Student: Two methionines sit side by side on this target, a TfoX/Sxy family protein from Alphaproteobacteria, just where a strand gives way to a loop. I'd like to know what a small helical binder should put against them. The target's sequence is: MAITQNDIDMVLELFDPLAPIKYRKMMGGLTIYAANVTFAIHDPDNGIYLKSDDQTHQFFEDEDLYKFEFEKKDGSVATMNYYPMPERCYDDPEELEVWARRSLDVALRAKAKKKPKKKKP
The binder we start from, our first parent, is: NVLEMLADLGPEFIIFNKKVGFLLKKVLKKSKSVKEVKRYVREIGKEFGVSDADVEDLLRTISEVEEEANQ

Structure prediction before any mutation:
Amino acid sequence: MAITQNDIDMVLELFDPLAPIKYRKMMGGLTIYAANVTFAIHDPDNGIYLKSDDQTHQFFEDEDLYKFEFEKKDGSVATMNYYPMPERCYDDPEELEVWARRSLDVALRAKAKKKPKKKKP
Amino acid sequence: NVLEMLADLGPEFIIFNKKVGFLLKKVLKKSKSVKEVKRYVREIGKEFGVSDADVEDLLRTISEVEEEANQ
């Protein structure tokens, strides 16, 4: 499936509590930004995934969710630090804000770790 | 810098398209300029049958990241 305008409108509406929201189209999906960091994606086939880290994995695991998986060339399975957004977030704005801000904090922590002495030219 | 900012999107590239995303991650580590990255994006898109629309969207995103980095 390809990304539709309805998909974009849904993303902007759902994440409005974190506005201003930006999105970028990438390879048929959307990367979603707040505060100049990407914290979520929308995949047209699988829906919204939220970024995670060591501090947040357990919250998703408690919901019986699991990380995005892919198969490596040697046949083993690897994961990415993205989990499906809990389904109730689509219909519960208070839950959505809690989960989305948690993942925004993940993205902000990741940005802080990757800027140790870098300066723009 | 711009190339490091693009490399941070490596996981997202792989999630959206595993084969192409993996190649793009390698390209981002090897490339010396944004122009070089864009050339590889077009070449990989042709080789792996990525739609022209998806290629143009990715090229646009790369340009936007470049603009933000140069502010």

Tutor: Those methionines are M26 and M27, and the parent already leans on them. From its helix 1, L9 and F13 touch M26, and F16 covers both along with G29, L30, T31 and I41. I14 and I15 reach the greasy patch around F68, F70 and M80, while binder acids such as D8 and E64 pair with target K114 and R24. Bear in mind that both the structures and the verdicts on binding are computed, drawn from a model's own rating of the interface, and nothing here is measured.

Student: How would I14P, N17R and D54E, made together, change the interaction with the target? The first is in helix 1, the second in the loop after it, the third in helix 4.

Tutor: They would weaken it, and by a large margin in the predictions, so the parent stays. I14 packs against target F70 and M80, while N17 and D54 both rest on M27. The model can't place the variant reliably, so its new contacts are unknown. Proline tends to disrupt a helix, which may contribute, but no single swap can be blamed.

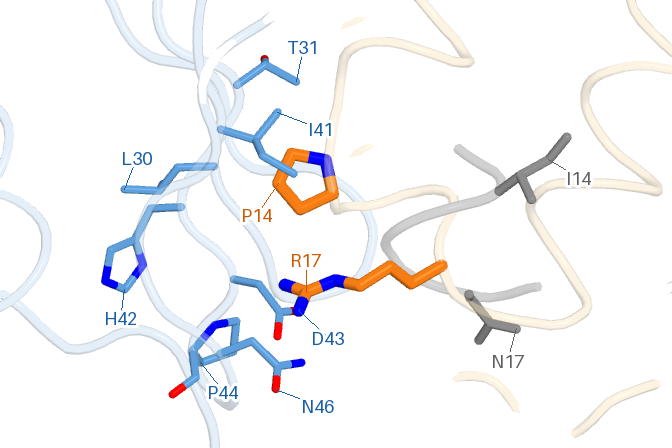
Close-up of N17R and I14P, old side chains gray and new ones orange, near target residues in blue including T31, I41 and D43. In every panel, a dashed line is a polar contact in that particular model; the description keeps to bonds found in a majority of the models.

Student: If E4L, N17R and T61P were made, would binding to the target suffer? E4 is near the start of helix 1 and T61 is in helix 4.

Tutor: Yes, binding is predicted to suffer, and the parent is kept. E4 forms a salt bridge with target K118, N17 touches M27, and T61 packs on R24 and M26 while its side chain hydrogen-bonds to the backbone of K25. The variant's pose is too uncertain to read. Leucine can't keep the salt bridge and proline can't make that side-chain hydrogen bond, so either loss may matter, but the swaps aren't separated.

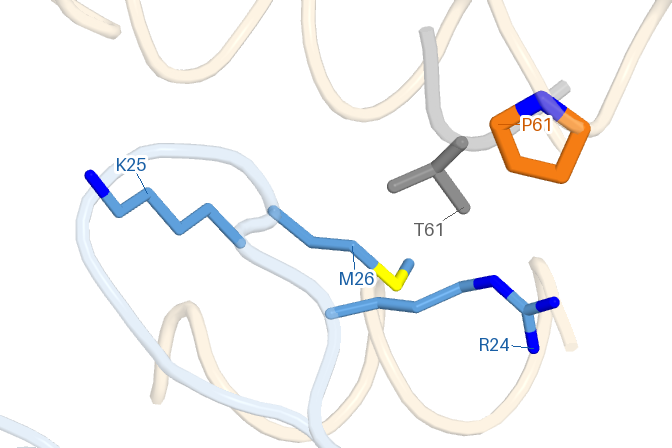
Close-up of T61P beside target R24, K25 and M26.

Student: How does the L58M substitution, in helix 4, alter the interaction between binder and target?

Tutor: The interaction is diminished in the model's view, so L58 stays. In the parent it packs on target M27. Methionine is also greasy, so lost polarity can't be the reason, and with no dependable pose for the variant, the contacts don't explain the drop.

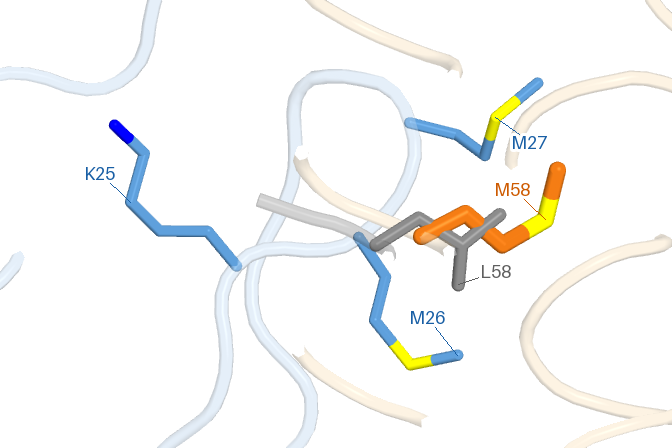
Close-up of L58M beside target K25, M26 and M27.

Student: Should the variant with L9V, N17V and E68D be considered gain-of-binding? That's helix 1, the loop and helix 4.

Tutor: No, it is predicted to lose binding, and heavily; the parent is unchanged. L9 packs on target M26, N17 on M27, and E68 forms salt bridges with K22 and R24. Valine and aspartate are each smaller than what they replace at 9 and 68, so shortened reach is a possible cause. The new pose is unclear, though, and the three effects can't be pulled apart.

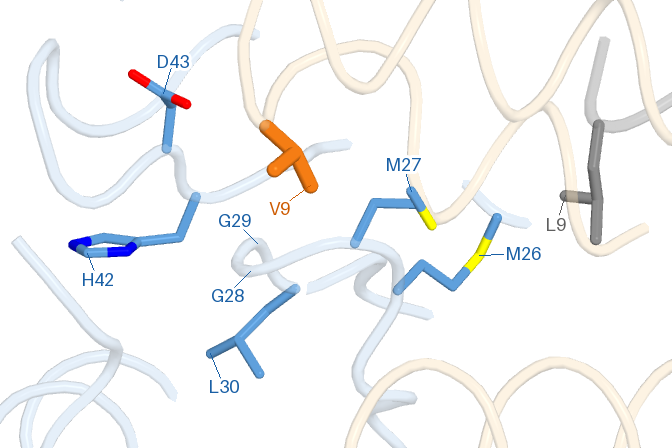
Close-up of L9V near target residues including M26, M27 and D43.

Student: Does the variant with I15N, V50L and L58R represent an improvement in binding? I15 is in helix 1, V50 in a loop, L58 in helix 4.

Tutor: No, a regression, and a large one by prediction, so the parent remains. I15 sits among target I41, F68, M80 and Y82, while V50 and L58 both pack on M27. Two of the swaps put polar or charged groups where greasy ones were, which probably hurts, though the model offers no firm pose and the trio can't be divided from this result alone.

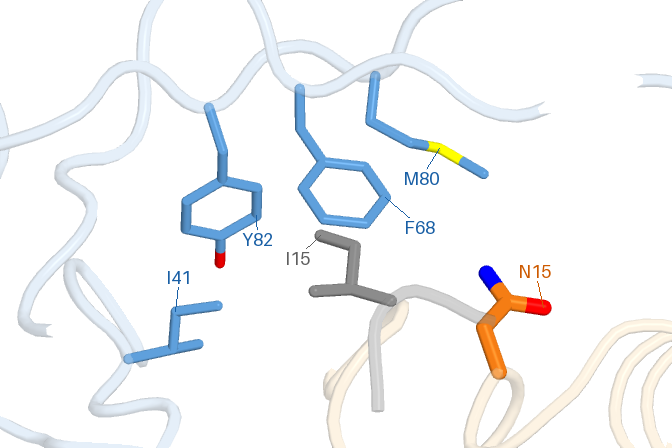
Close-up of I15N, from the variant with three swaps, beside target I41, F68, M80 and Y82.

Student: Then take I15N by itself. How would it change the interaction?

Tutor: It would weaken it, the model predicts, and I15 is retained. The same four target neighbors are at stake: I41, F68, M80 and Y82. Asparagine's polar side chain is likely a poor match for such a greasy pocket, although its actual placement is uncertain. So this swap is costly alone, while the shares of V50L and L58R in the previous variant remain unknown.

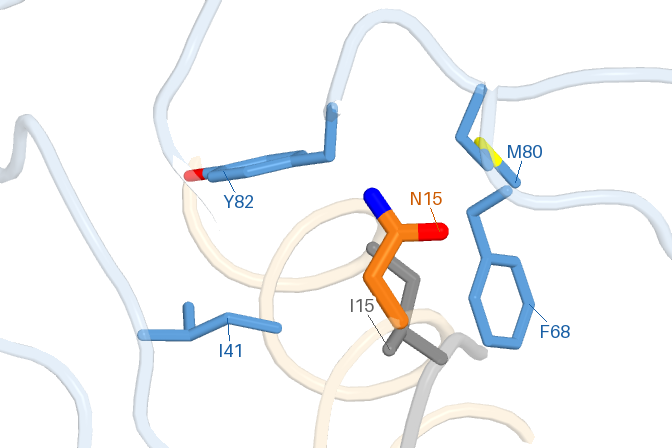
Close-up of I15N as a single swap, beside target I41, F68, M80 and Y82.

Student: If F13E were made in helix 1, would binding to the target suffer?

Tutor: Yes, binding is expected to suffer, so the parent keeps F13. The phenylalanine packs on target M26. Glutamate brings a negative charge in place of a greasy ring, a likely mismatch with methionine, but the variant's own contacts can't be trusted.

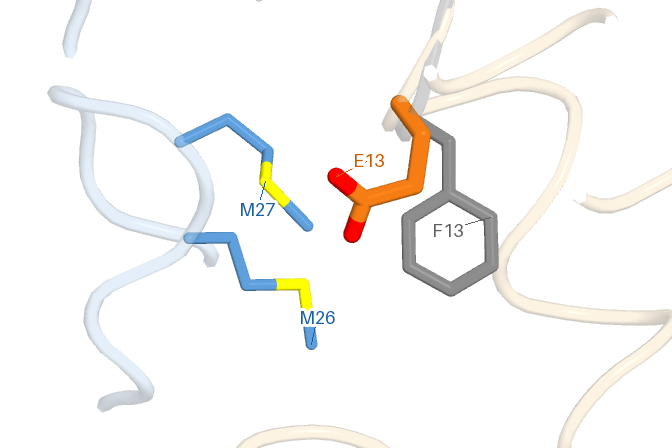
Close-up of F13E beside target M26 and M27.

Student: How does D57Y, in helix 4, alter the interaction?

Tutor: It leaves the predicted interaction essentially unaltered, and the parent stands. D57 packs on target K25; Y57 packs on M27 instead. F13 also picks up M27, but E12 and F16 both let go of T31, and K18 loses F70. Perhaps the tyrosine's greasy contact is offset by those losses.

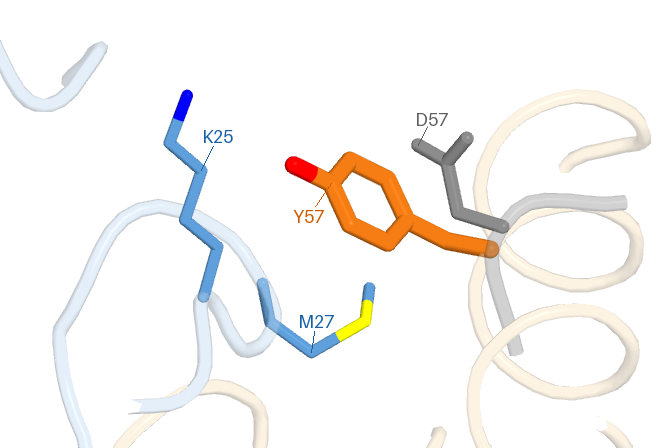
Close-up of D57Y beside target K25 and M27.

Student: Should V20F, in helix 2, be considered a gain-of-binding variant?

Tutor: No, it loses binding by prediction, and V20 stays. Valine packs on target M27. Phenylalanine is greasy too, but much larger, so the space may be too tight for it. The model isn't sure where the ring goes.

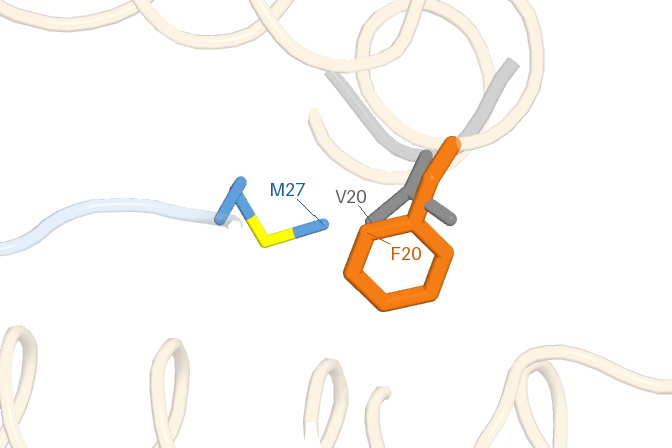
Close-up of V20F beside target M27.

Student: Does the P11F variant, in helix 1, represent an improvement in binding?

Tutor: Yes, a predicted improvement, and it becomes the new parent. P11 only grazes target M80, whereas F11 packs on it properly, probably because the ring offers more greasy surface. Elsewhere F13 gains M27, and D57 moves from K25 to M27, where it also hydrogen-bonds to the backbone. In exchange, V50 loses M27 and T61 loses its hydrogen bond to the backbone of K25.

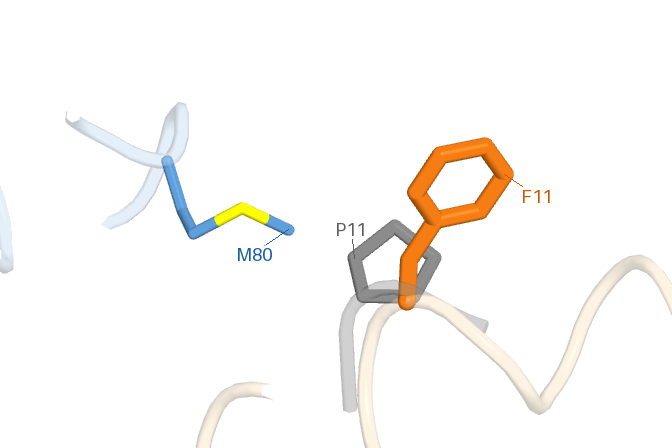
Close-up of P11F beside target M80.

Student: In that new parent, how would L9A change the interaction?

Tutor: It would weaken it, according to the model, so L9 is kept. Leucine packs on target M26, but alanine hardly reaches it, as its small size would suggest. D57's hydrogen bond to the backbone of M27 disappears as well.

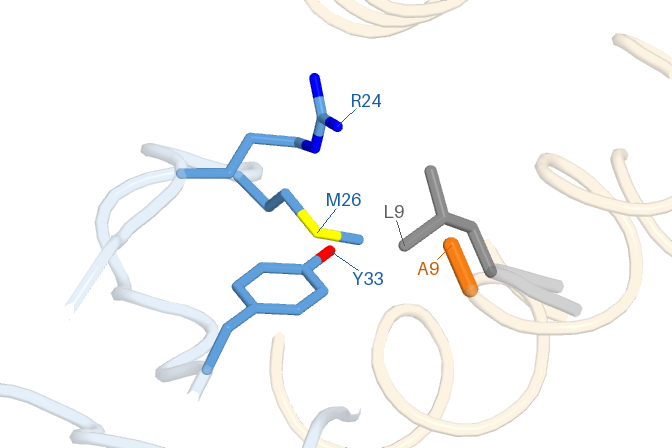
Close-up of L9A beside target R24, M26 and Y33.

Student: If F16P were made, at the end of helix 1, would binding suffer?

Tutor: Yes, and severely, by prediction; the parent doesn't change. F16 packs on target M26, G29, L30, T31 and I41. Proline has a much smaller side chain and fits poorly in most helices, so both the cover and the backbone may be compromised. No reliable pose exists to show which.

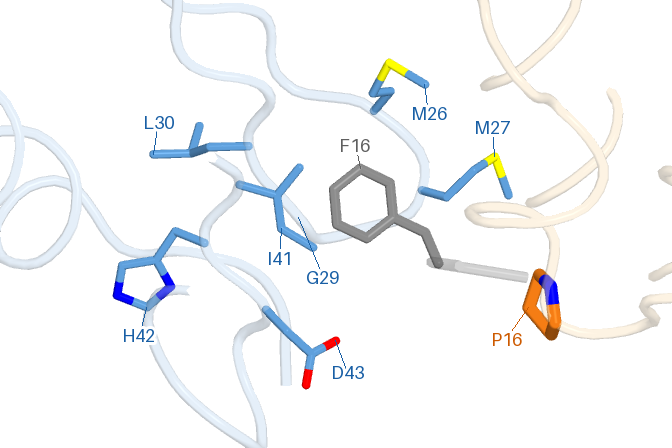
Close-up of F16P near target residues including M26, G29, L30 and I41.

Student: How does V20Y alter the interaction, back in helix 2?

Tutor: The interaction is greatly diminished in the predictions, and V20 remains. Once more the contact at stake is target M27. Like phenylalanine, tyrosine is far bulkier than valine, so size is again the plausible problem, though its pose is unsettled.

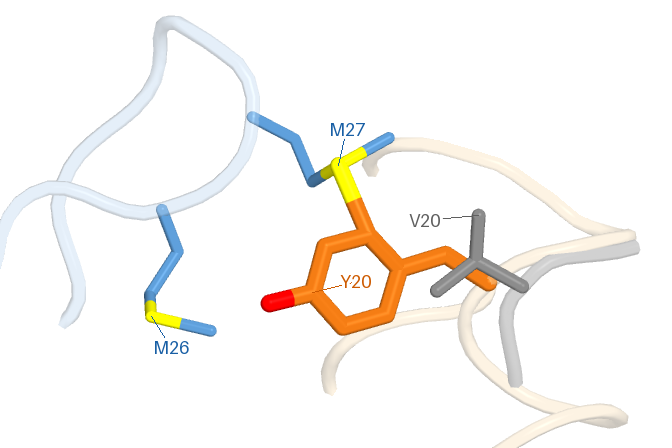
Close-up of V20Y beside target M26 and M27.

Student: Should F16L be considered a gain-of-binding variant?

Tutor: Yes, it gains binding by prediction and is carried forward as the parent. L16 still packs on target M26 and I41 and adds D43, but gives up G29, L30 and T31. Leucine stays greasy, which suits M26 and I41, yet the contact list alone doesn't explain why it does better than phenylalanine.

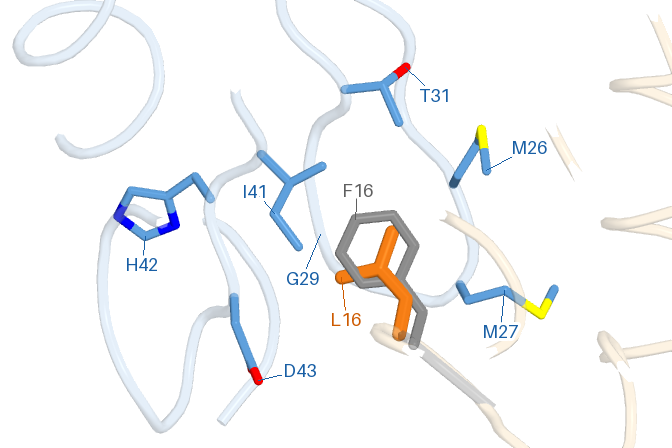
Close-up of F16L near target residues including M26, I41 and D43.

Student: Does F11L represent an improvement in binding?

Tutor: No; predicted binding is neither better nor worse, so F11 stays. Both side chains pack on target M80, and a greasy group of either shape seems to serve there.

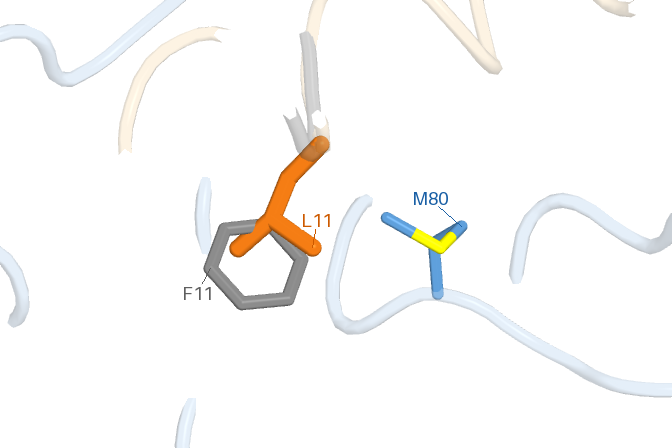
Close-up of F11L beside target M80.

Student: How would T61V, in helix 4, change the interaction?

Tutor: It would strengthen it, the model predicts, so V61 joins the parent. T61 packs on target M26 here; V61 packs on both M26 and R24. Valine is the greasier of the two, a likely advantage beside methionine. Neighboring R60 also gains a side-chain hydrogen bond to the backbone of K25.

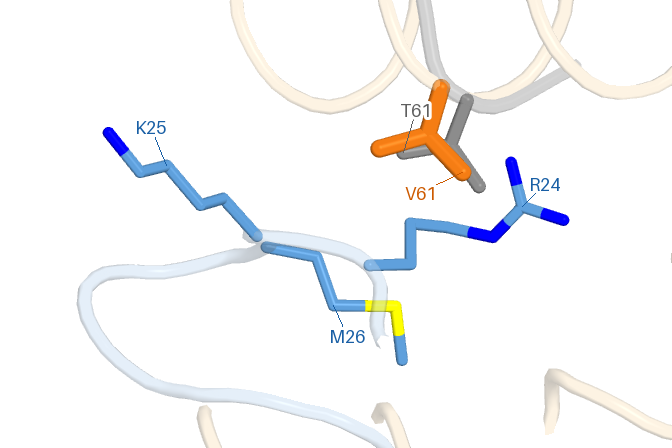
Close-up of T61V beside target R24, K25 and M26.

Student: If F11P, K26D and E47G were made together, would binding suffer? They lie in helices 1, 2 and 3.

Tutor: No, binding is predicted to improve, and all three swaps enter the parent. P11, the original residue, packs on target M80 just as F11 did. Positions 26 and 47 have no steady target contact before or after, and L9 even loses M26. The contacts therefore don't explain the gain, and it can't be assigned to any one swap.

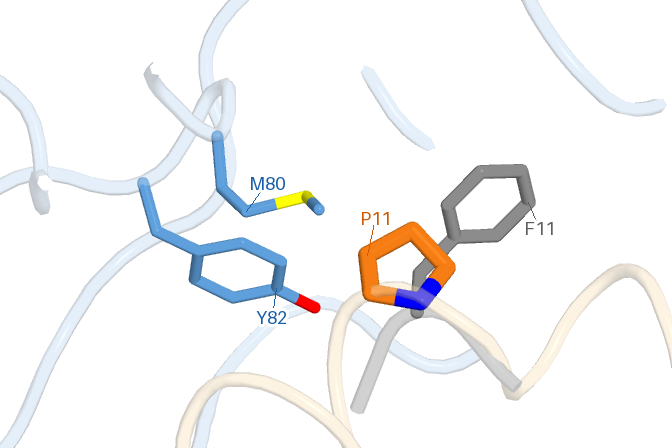
Close-up of F11P beside target M80 and Y82.

Student: How does E4N, in helix 1, alter the interaction?

Tutor: It leaves the predicted interaction unaltered, so E4 stays. In this parent neither E4 nor N4 holds a steady target contact, which fits the flat result. Around it, D8 packs on target K114 and F48 on K73, while E12 loses T38.

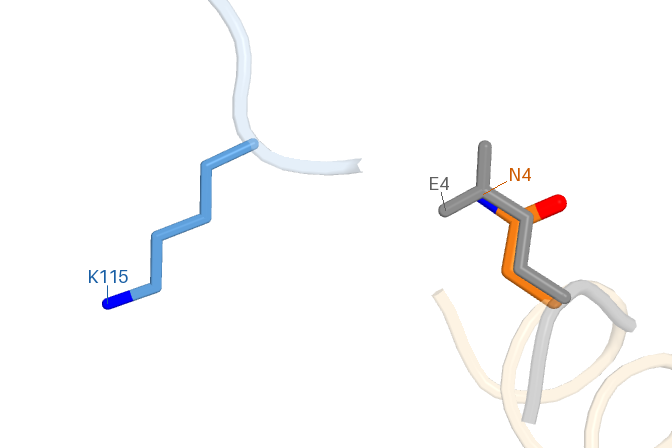
Close-up of E4N beside target K115.

Student: Which design comes out on top, then?

Tutor: The parent that E4N was tested against. It differs from the start by F16L, K26D, E47G and T61V, with P11 back in place, and it is predicted to be far better than the start.
The final sequence is: NVLEMLADLGPEFIILNKKVGFLLKDVLKKSKSVKEVKRYVREIGKGFGVSDADVEDLLRVISEVEEEANQ

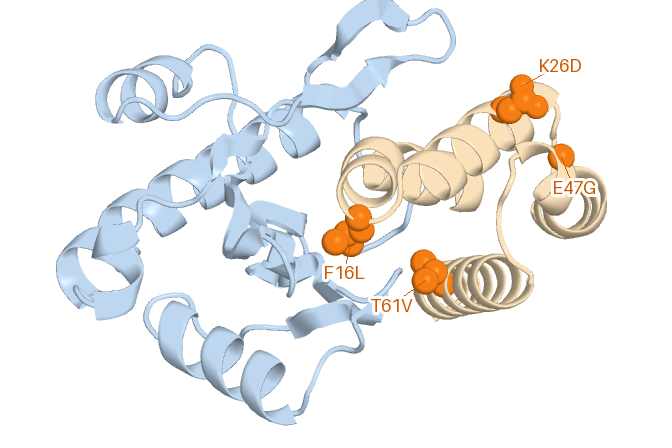
The whole final complex, target pale blue and binder pale orange, with side chains that differ from the start as orange spheres.

Student: So what does this target want from a binder?

Tutor: The predictions favor a greasy helix 1 laid over the methionines and their neighbors. F13 covers target M26 and M27, I15 fills the space between I41, F68, M80 and Y82, and leucine at 16 does better than phenylalanine. I14 belongs to the same face, though it was changed only in company. Position 11 is forgiving: proline, phenylalanine and leucine can all touch M80, and their ranking may depend on the rest of the design.

From the other helices, a compact valine at 20 suits M27, and valine at 61 suits M26 and R24. Around this greasy core, acids answer the target's basic residues: D8 with K114, E12 with K51, and E64 and E68 with R24. Those pairings make chemical sense, but no swap tested them alone.

What to avoid is clearest where swaps were made singly: a polar or charged group at 15 or 13, proline at 16, a large aromatic at 20, and, in the earlier parent, trimming L9 to alanine. L58 is also best left alone, for reasons the contacts don't reveal. Changes at N17 appeared only in losing combinations, so that position remains an open question.